Substitutions in a minibinder directed at an SRPBCC family protein

The target was an SRPBCC family protein from the Terrabacteria group, with the sequence: MVNYKISMDINKPINEVVSLYTNLGRMTEWEPGLKEIIETKGKLFNTGSEGVLVFHYQNQEMRMKTFVESNQLPKQITIIYEMMGTWNRCVNNFKQVNAITVWEMNVEFRFSKPTETPKEKFIEQTTSGMKLFKAFVEQN

The starting design was a 93-residue minibinder with the sequence: DEDDEKLEEILEALQELFKDVQKLMEAFDSGKGDDKNVTKKLKRLIEEVEKLLDEVDEIKDDDDVEELKFFLKRILLFLLQFLNAILSARENQ

Predicted complex (target, then binder):
Amino acid sequence: MVNYKISMDINKPINEVVSLYTNLGRMTEWEPGLKEIIETKGKLFNTGSEGVLVFHYQNQEMRMKTFVESNQLPKQITIIYEMMGTWNRCVNNFKQVNAITVWEMNVEFRFSKPTETPKEKFIEQTTSGMKLFKAFVEQN
Amino acid sequence: DEDDEKLEEILEALQELFKDVQKLMEAFDSGKGDDKNVTKKLKRLIEEVEKLLDEVDEIKDDDDVEELKFFLKRILLFLLQFLNAILSARENQ
Repeated sequence: MVNYKISMDINKPINEVVSLYTNLGRMTEWEPGLKEIIETKGKLFNTGSEGVLVFHYQNQEMRMKTFVESNQLPKQITIIYEMMGTWNRCVNNFKQVNAITVWEMNVEFRFSKPTETPKEKFIEQTTSGMKLFKAFVEQN
Repeated sequence: DEDDEKLEEILEALQELFKDVQKLMEAFDSGKGDDKNVTKKLKRLIEEVEKLLDEVDEIKDDDDVEELKFFLKRILLFLLQFLNAILSARENQ
């Protein structure tokens, strides 16, 4: 099991941040390569809902299954992502501090046994994605 | 120009890489692959993705290059997760 946290300040109020994070129609504006979102059970991002994120680069496609384990927004939303049998759980915490939002993502990758997996590559990718969402929100 | 030619080479390598990943996943899901053989091929694919990421970093940044970097990084994370799942399953036998 690989666990890590990343915290980031977003210079916008919590309701604006959360509204944009869960705006299905605008996810393609900040998630690189995301071209289509398919709702397969319920409506995203209600608790218990399921979907598929479809990523493209030119003629290559990747599909990532999503499951919303818990939606307690604006404070917290927990989403499980699965691709080809791999599993990760992302707990997103949001807290308003004055006029800004503190966003903490707690990420868990499950393996049946701890291994020497280089954690820095996972952290780098997560941080990069969080920075893109931050930039998107702050430009609105 | 040189950046355009480099991008074309990377795109061709990516297409071959994606085919190899799909073949590896099909072999693993069907149970036809030896676990040591799957692990060896998987480690080689990880090295190929890391090489492609290094080559992309040498190209002048624009929006298309940034999308390619994220796509390659998603593949890399998938392959690392897959490798860990296989290694963990072998230790539990």

All structures and outcomes described here were predicted computationally, and none was tested by experiment.

The first trial changed F to W at position 82, in the binder's third helix, and this binder was predicted to roughly match the starting design. F82 had only grazed target T86, and the variant could not be placed reliably, so the contribution of the larger ring was unclear. The starting design remained the running best.

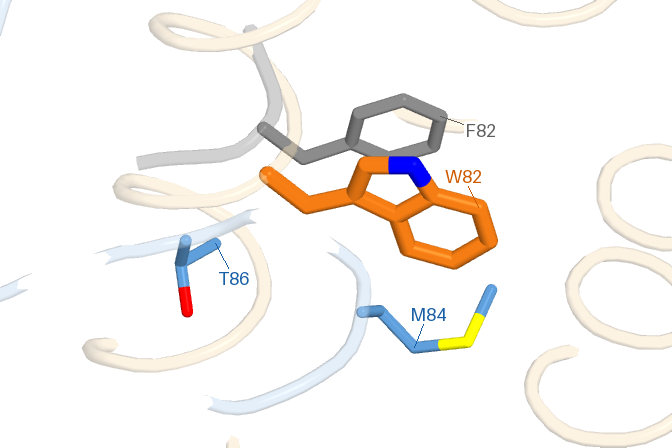
F to W at position 82, with the old side chain in gray, the new one in orange, and target M84 and T86 in blue. These views use one predicted model apiece and draw its polar contacts as dashes; the text follows the consensus of the predictions, so the two can differ.

With L to H at position 14, in the first helix, the predicted affinity trailed that of the running best. L14 had rested against target Q60, whereas no dependable arrangement emerged for the variant. A polar ring may have fitted there less well than leucine, which was retained.

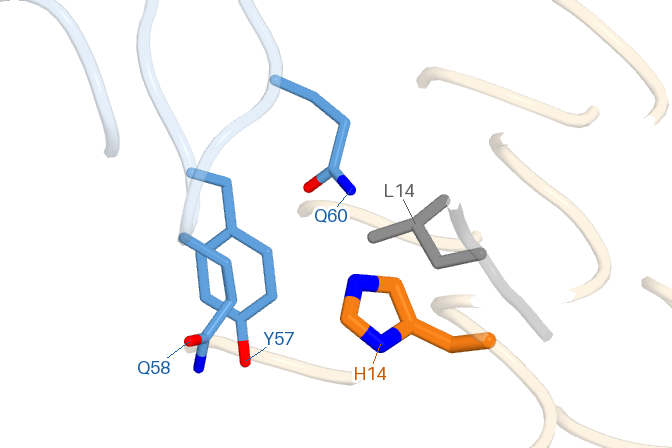
L to H at position 14, beside target Y57, Q58 and Q60.

A variant combining F to Y at position 78 with Q to L at position 81, both in the third helix, showed essentially unchanged computed binding. The tyrosine still met target M83 and M84 but exchanged T86 for M64. The leucine gave up a hydrogen bond to target T86, kept the packing against T86, F109 and F122, and added F111. Gains and losses may have cancelled, and neither substitution was carried forward.

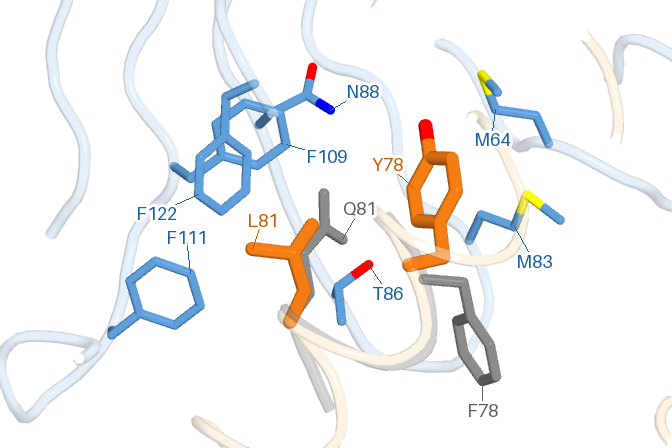
F to Y at position 78 and Q to L at position 81, among target M64, M83, T86, F109, F111 and F122.

The next trial assessed F to I at position 18, in the first helix, and modelled binding was stronger than that of the running best. F18 had contacted target Q60 and M62, while isoleucine reached only Q60. The contacts did not explain the gain, although a smaller side chain may have eased crowding near M62. This design became the running best.

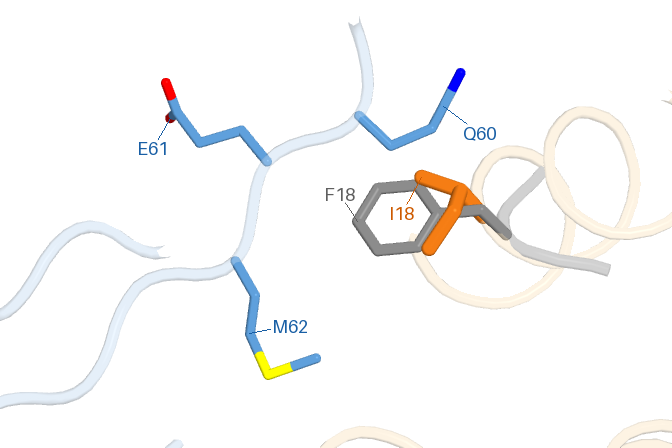
F to I at position 18, near target Q60, E61 and M62.

Together, R to F at position 74 and N to T at position 84, in the third helix, were predicted to destabilize the complex severely. R74 had formed a salt bridge with target E31, hydrogen-bonded to the backbone of P32 and lain against F55 and M62, whereas binder N84 had made only glancing contacts. The variant had no reliable placement and was discarded. Loss of the arginine's polar bonds was a plausible cause, but the trial did not separate the substitutions.

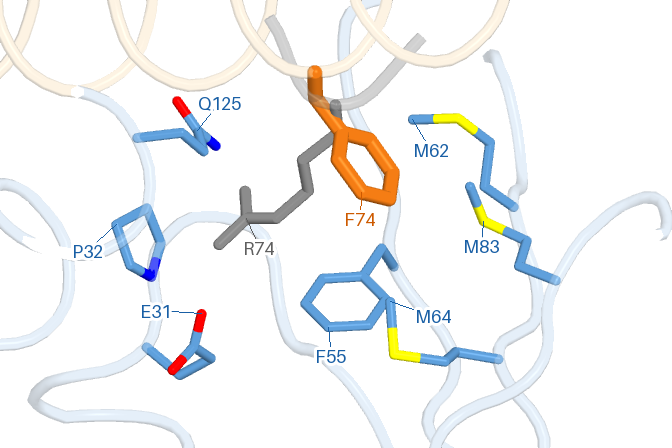
R to F at position 74, with target E31, P32, F55 and M62.

The binder with F to Q at position 70, also in the third helix, was expected to bind less avidly than the running best. F70 had covered a target patch formed by loop residue P32 and helical residues Q125, S128, G129 and L132. The variant's position was uncertain, but a flexible, polar amide probably covered this surface less well than a flat ring. F70 was kept.

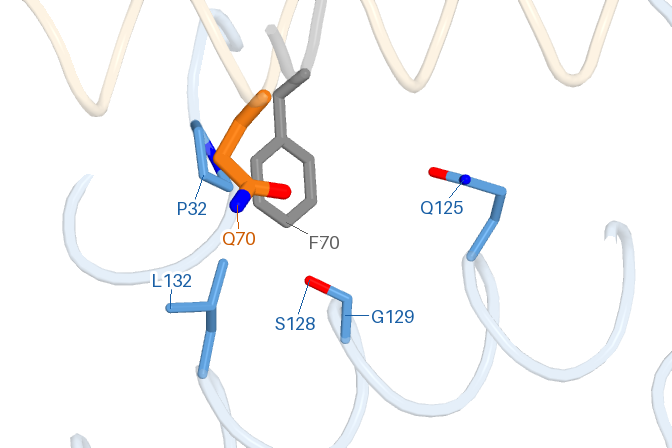
F to Q at position 70, facing target P32, Q125, S128, G129 and L132.

The binder with N to W at position 84 and A to Q at position 85 was predicted to outbind the running best. Where N84 had merely brushed target F111, K113 and T117, tryptophan settled against T117. Glutamine reached target F111, whereas alanine had had no consistent partner. The longer side chains apparently extended the interface near the end of the third helix. Neither could be credited alone, and both were carried forward.

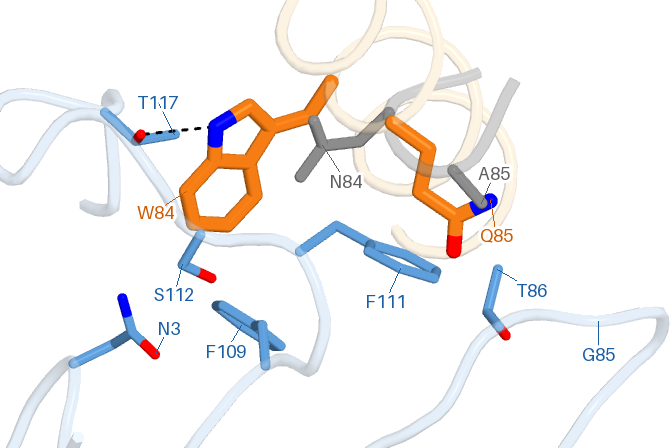
N to W at position 84 and A to Q at position 85, near target T86, F109, F111, S112 and T117.

The computed affinity conferred by E to R at position 8, in the first helix, about equalled that of the running best. Neither side chain engaged the target steadily, which may be why reversing the charge mattered little here. The substitution was not adopted.

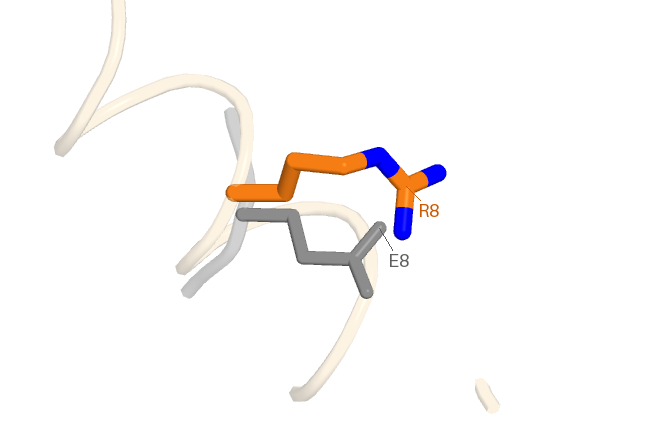
E to R at position 8, with no target residue near enough to be drawn.

The variant with F to V at position 71, in the third helix, showed far poorer predicted binding. F71 had nestled against target H56, Y57, Q60, E61 and M62. No trustworthy complex was obtained with valine, which was presumably too short to span that surface, and the running best stood.

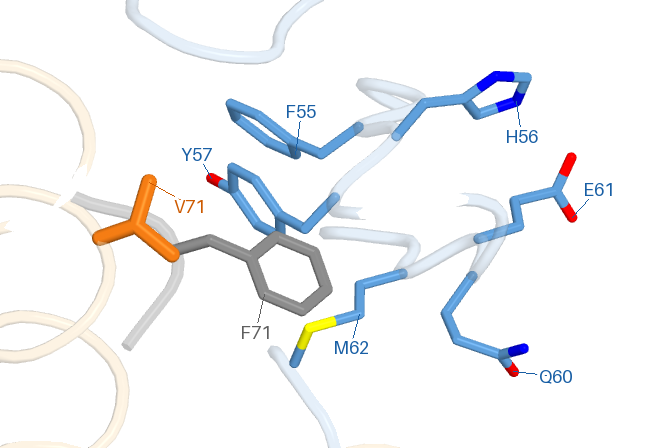
F to V at position 71, among target F55, H56, Y57, Q60, E61 and M62.

For I to M at position 75, one helical turn along, modelled binding was stronger than that of the running best. Both residues lay against target M62, where the unbranched methionine may have fitted more easily. Elsewhere, binder L11 shifted from target Y57 to Q60, binder Q15 gained a hydrogen bond to that glutamine, and binder I18 lost touch with it. The salt bridge to target K121 passed from binder E50 to D54. The gain may therefore have been partly indirect. M75 was carried forward.

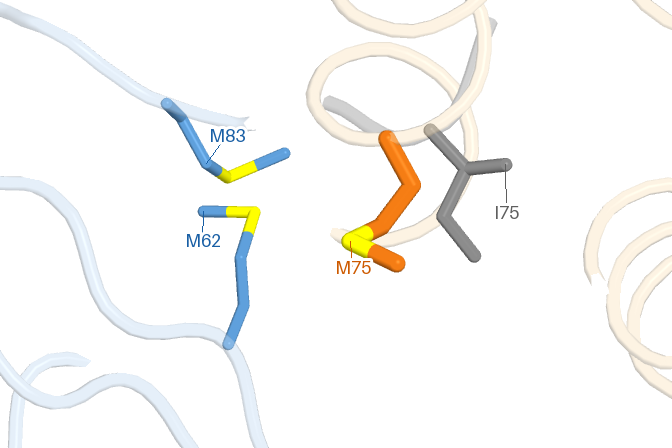
I to M at position 75, beside target M62 and M83.

On its own, F to Y at position 78 was predicted to destabilize the complex. Tyrosine preserved the contacts with target M64 and M83 and added M84, but the bonds from binder Q15 to target Q60 and from binder D54 to target K121 disappeared. A hydroxyl among methionines may have nudged the binder out of position. The running best kept F78.

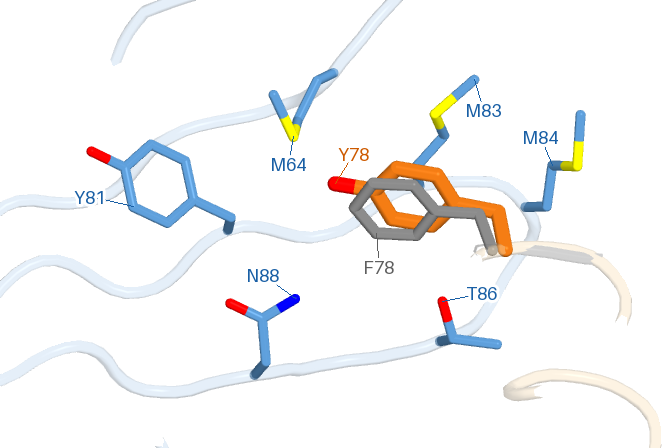
F to Y at position 78, with target M64, Y81, M83, M84, T86 and N88.

The binder with Q to F at position 81 was expected to bind far less avidly than the running best. Phenylalanine retained the packing against target T86, F109 and F122 and added F111, but forfeited a hydrogen bond to N88, while binder L80 lost contact with target F122. Because leucine had been tolerated here, albeit in a paired substitution, the ring's bulk seemed a likelier cause than lost polarity alone. Q81 stayed.

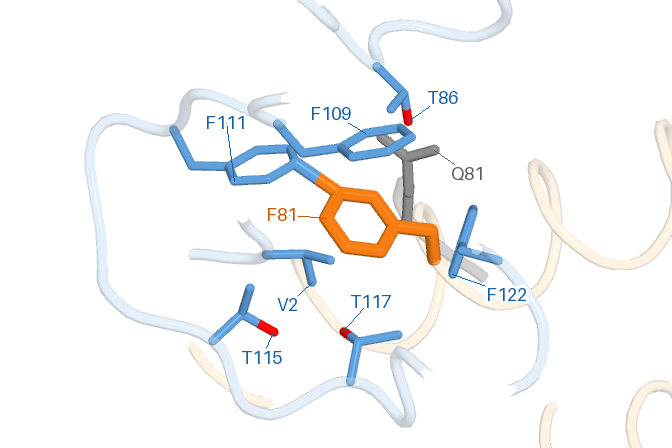
Q to F at position 81, among target T86, F109, F111 and F122.

The binder with R to N at position 74 was predicted to underperform the running best by a wide margin. The salt bridge to target E31, the backbone hydrogen bond to P32 and the packing against F55 and M62 gave way to contact and a hydrogen bond with Q125. Binder Q81 also lost its bond to target N88. A short, neutral amide apparently could not replace arginine's reach and charge, and the variant was set aside.

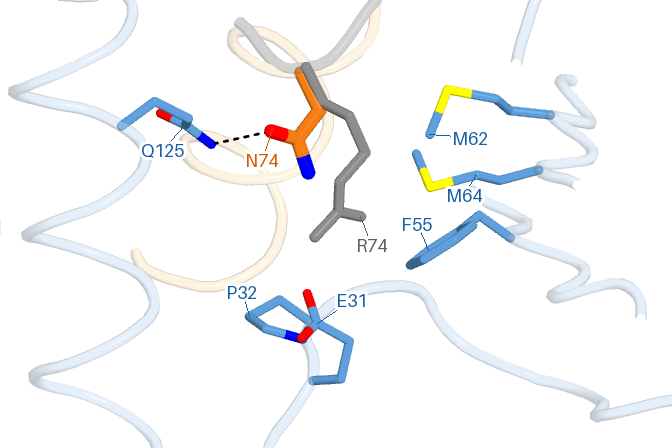
R to N at position 74, near target E31, P32, F55, M62 and Q125.

The computed affinity conferred by F to H at position 70 together with S to R at position 88 fell far below that of the running best. F70 had occupied the target patch around P32 and L132, and binder S88, late in the third helix, had touched target K113. The variant could not be positioned with confidence and was dropped. Histidine may have been too polar, or arginine repelled by the lysine, but the effects were not separable.

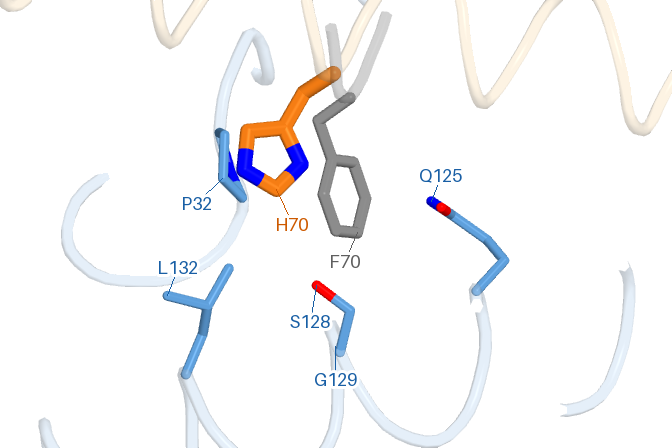
F to H at position 70, facing target P32, Q125, S128, G129 and L132.

When E to R at position 8 was tried again, now with M75 present, the variant showed better predicted binding. Glutamate had skimmed target Y57 and Q58, and arginine only skimmed Q58, so direct contacts did not explain the result. Elsewhere, binder D4 gained a hydrogen bond to target Y57, binder E67 and F78 reached target P32 and Y81 respectively, and binder F82 left target M84. This design became the running best.

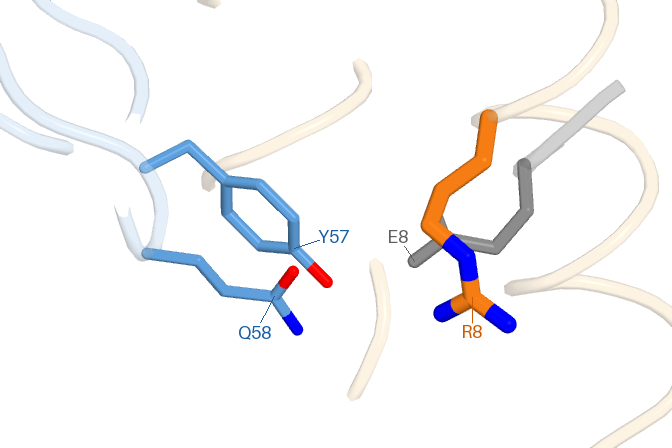
E to R at position 8, beside target Y57 and Q58.

Repeated in this background, F to Y at position 78 was predicted to destabilize the complex greatly. Tyrosine stayed against target M64, M83 and T86 and gained a backbone hydrogen bond with T86 and a hydrogen bond to N88, but lost Y81. Binder D4 lost its bond to target Y57, and binder E67 its salt bridge to target K35. Accommodating the hydroxyl seemingly came at the expense of distant contacts, and F78 was retained.

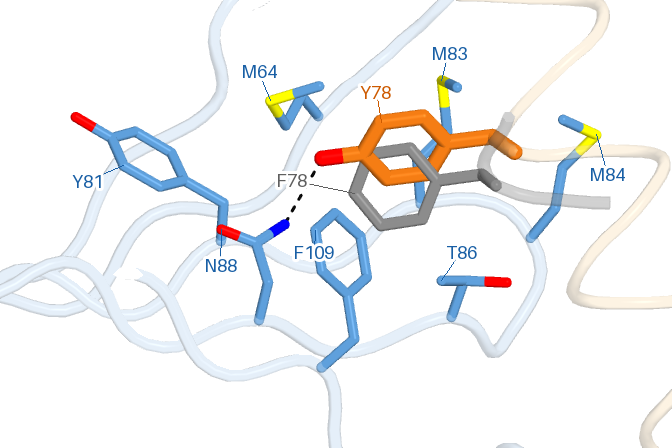
F to Y at position 78, among target M64, Y81, M83, T86 and N88.

The best design overall carried E to R at position 8, F to I at position 18, I to M at position 75, N to W at position 84 and A to Q at position 85. It was predicted to bind far better than the starting design, through a confidently modelled interface, and had the sequence: DEDDEKLREILEALQELIKDVQKLMEAFDSGKGDDKNVTKKLKRLIEEVEKLLDEVDEIKDDDDVEELKFFLKRMLLFLLQFLWQILSARENQ

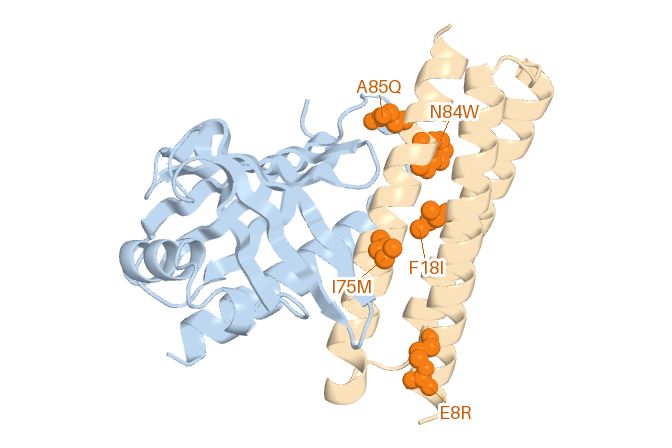
The final complex, with the target in pale blue, the binder in pale orange and the side chains that differ from the start as orange spheres.

Taken together, the predictions favored an interface carried by the binder's third helix. Its core was phenylalanine at position 70 against target P32 and L132, at 71 against the target stretch from F55 to M62, and at 78 against target M64, Y81 and M83. Arginine at 74 paired with target E31, and glutamine at 81 combined hydrogen bonding with packing near target T86 and F109. Around this core, the predictions favored flexible methionine at 75, isoleucine over phenylalanine at 18, tryptophan and glutamine together at 84 and 85 near target F111, and, depending on background, arginine at 8. They argued against polar residues at 14 and 70, a small side chain at 71, loss of the arginine at 74, an added hydroxyl at 78 while 81 remained glutamine, and a bulky ring at 81.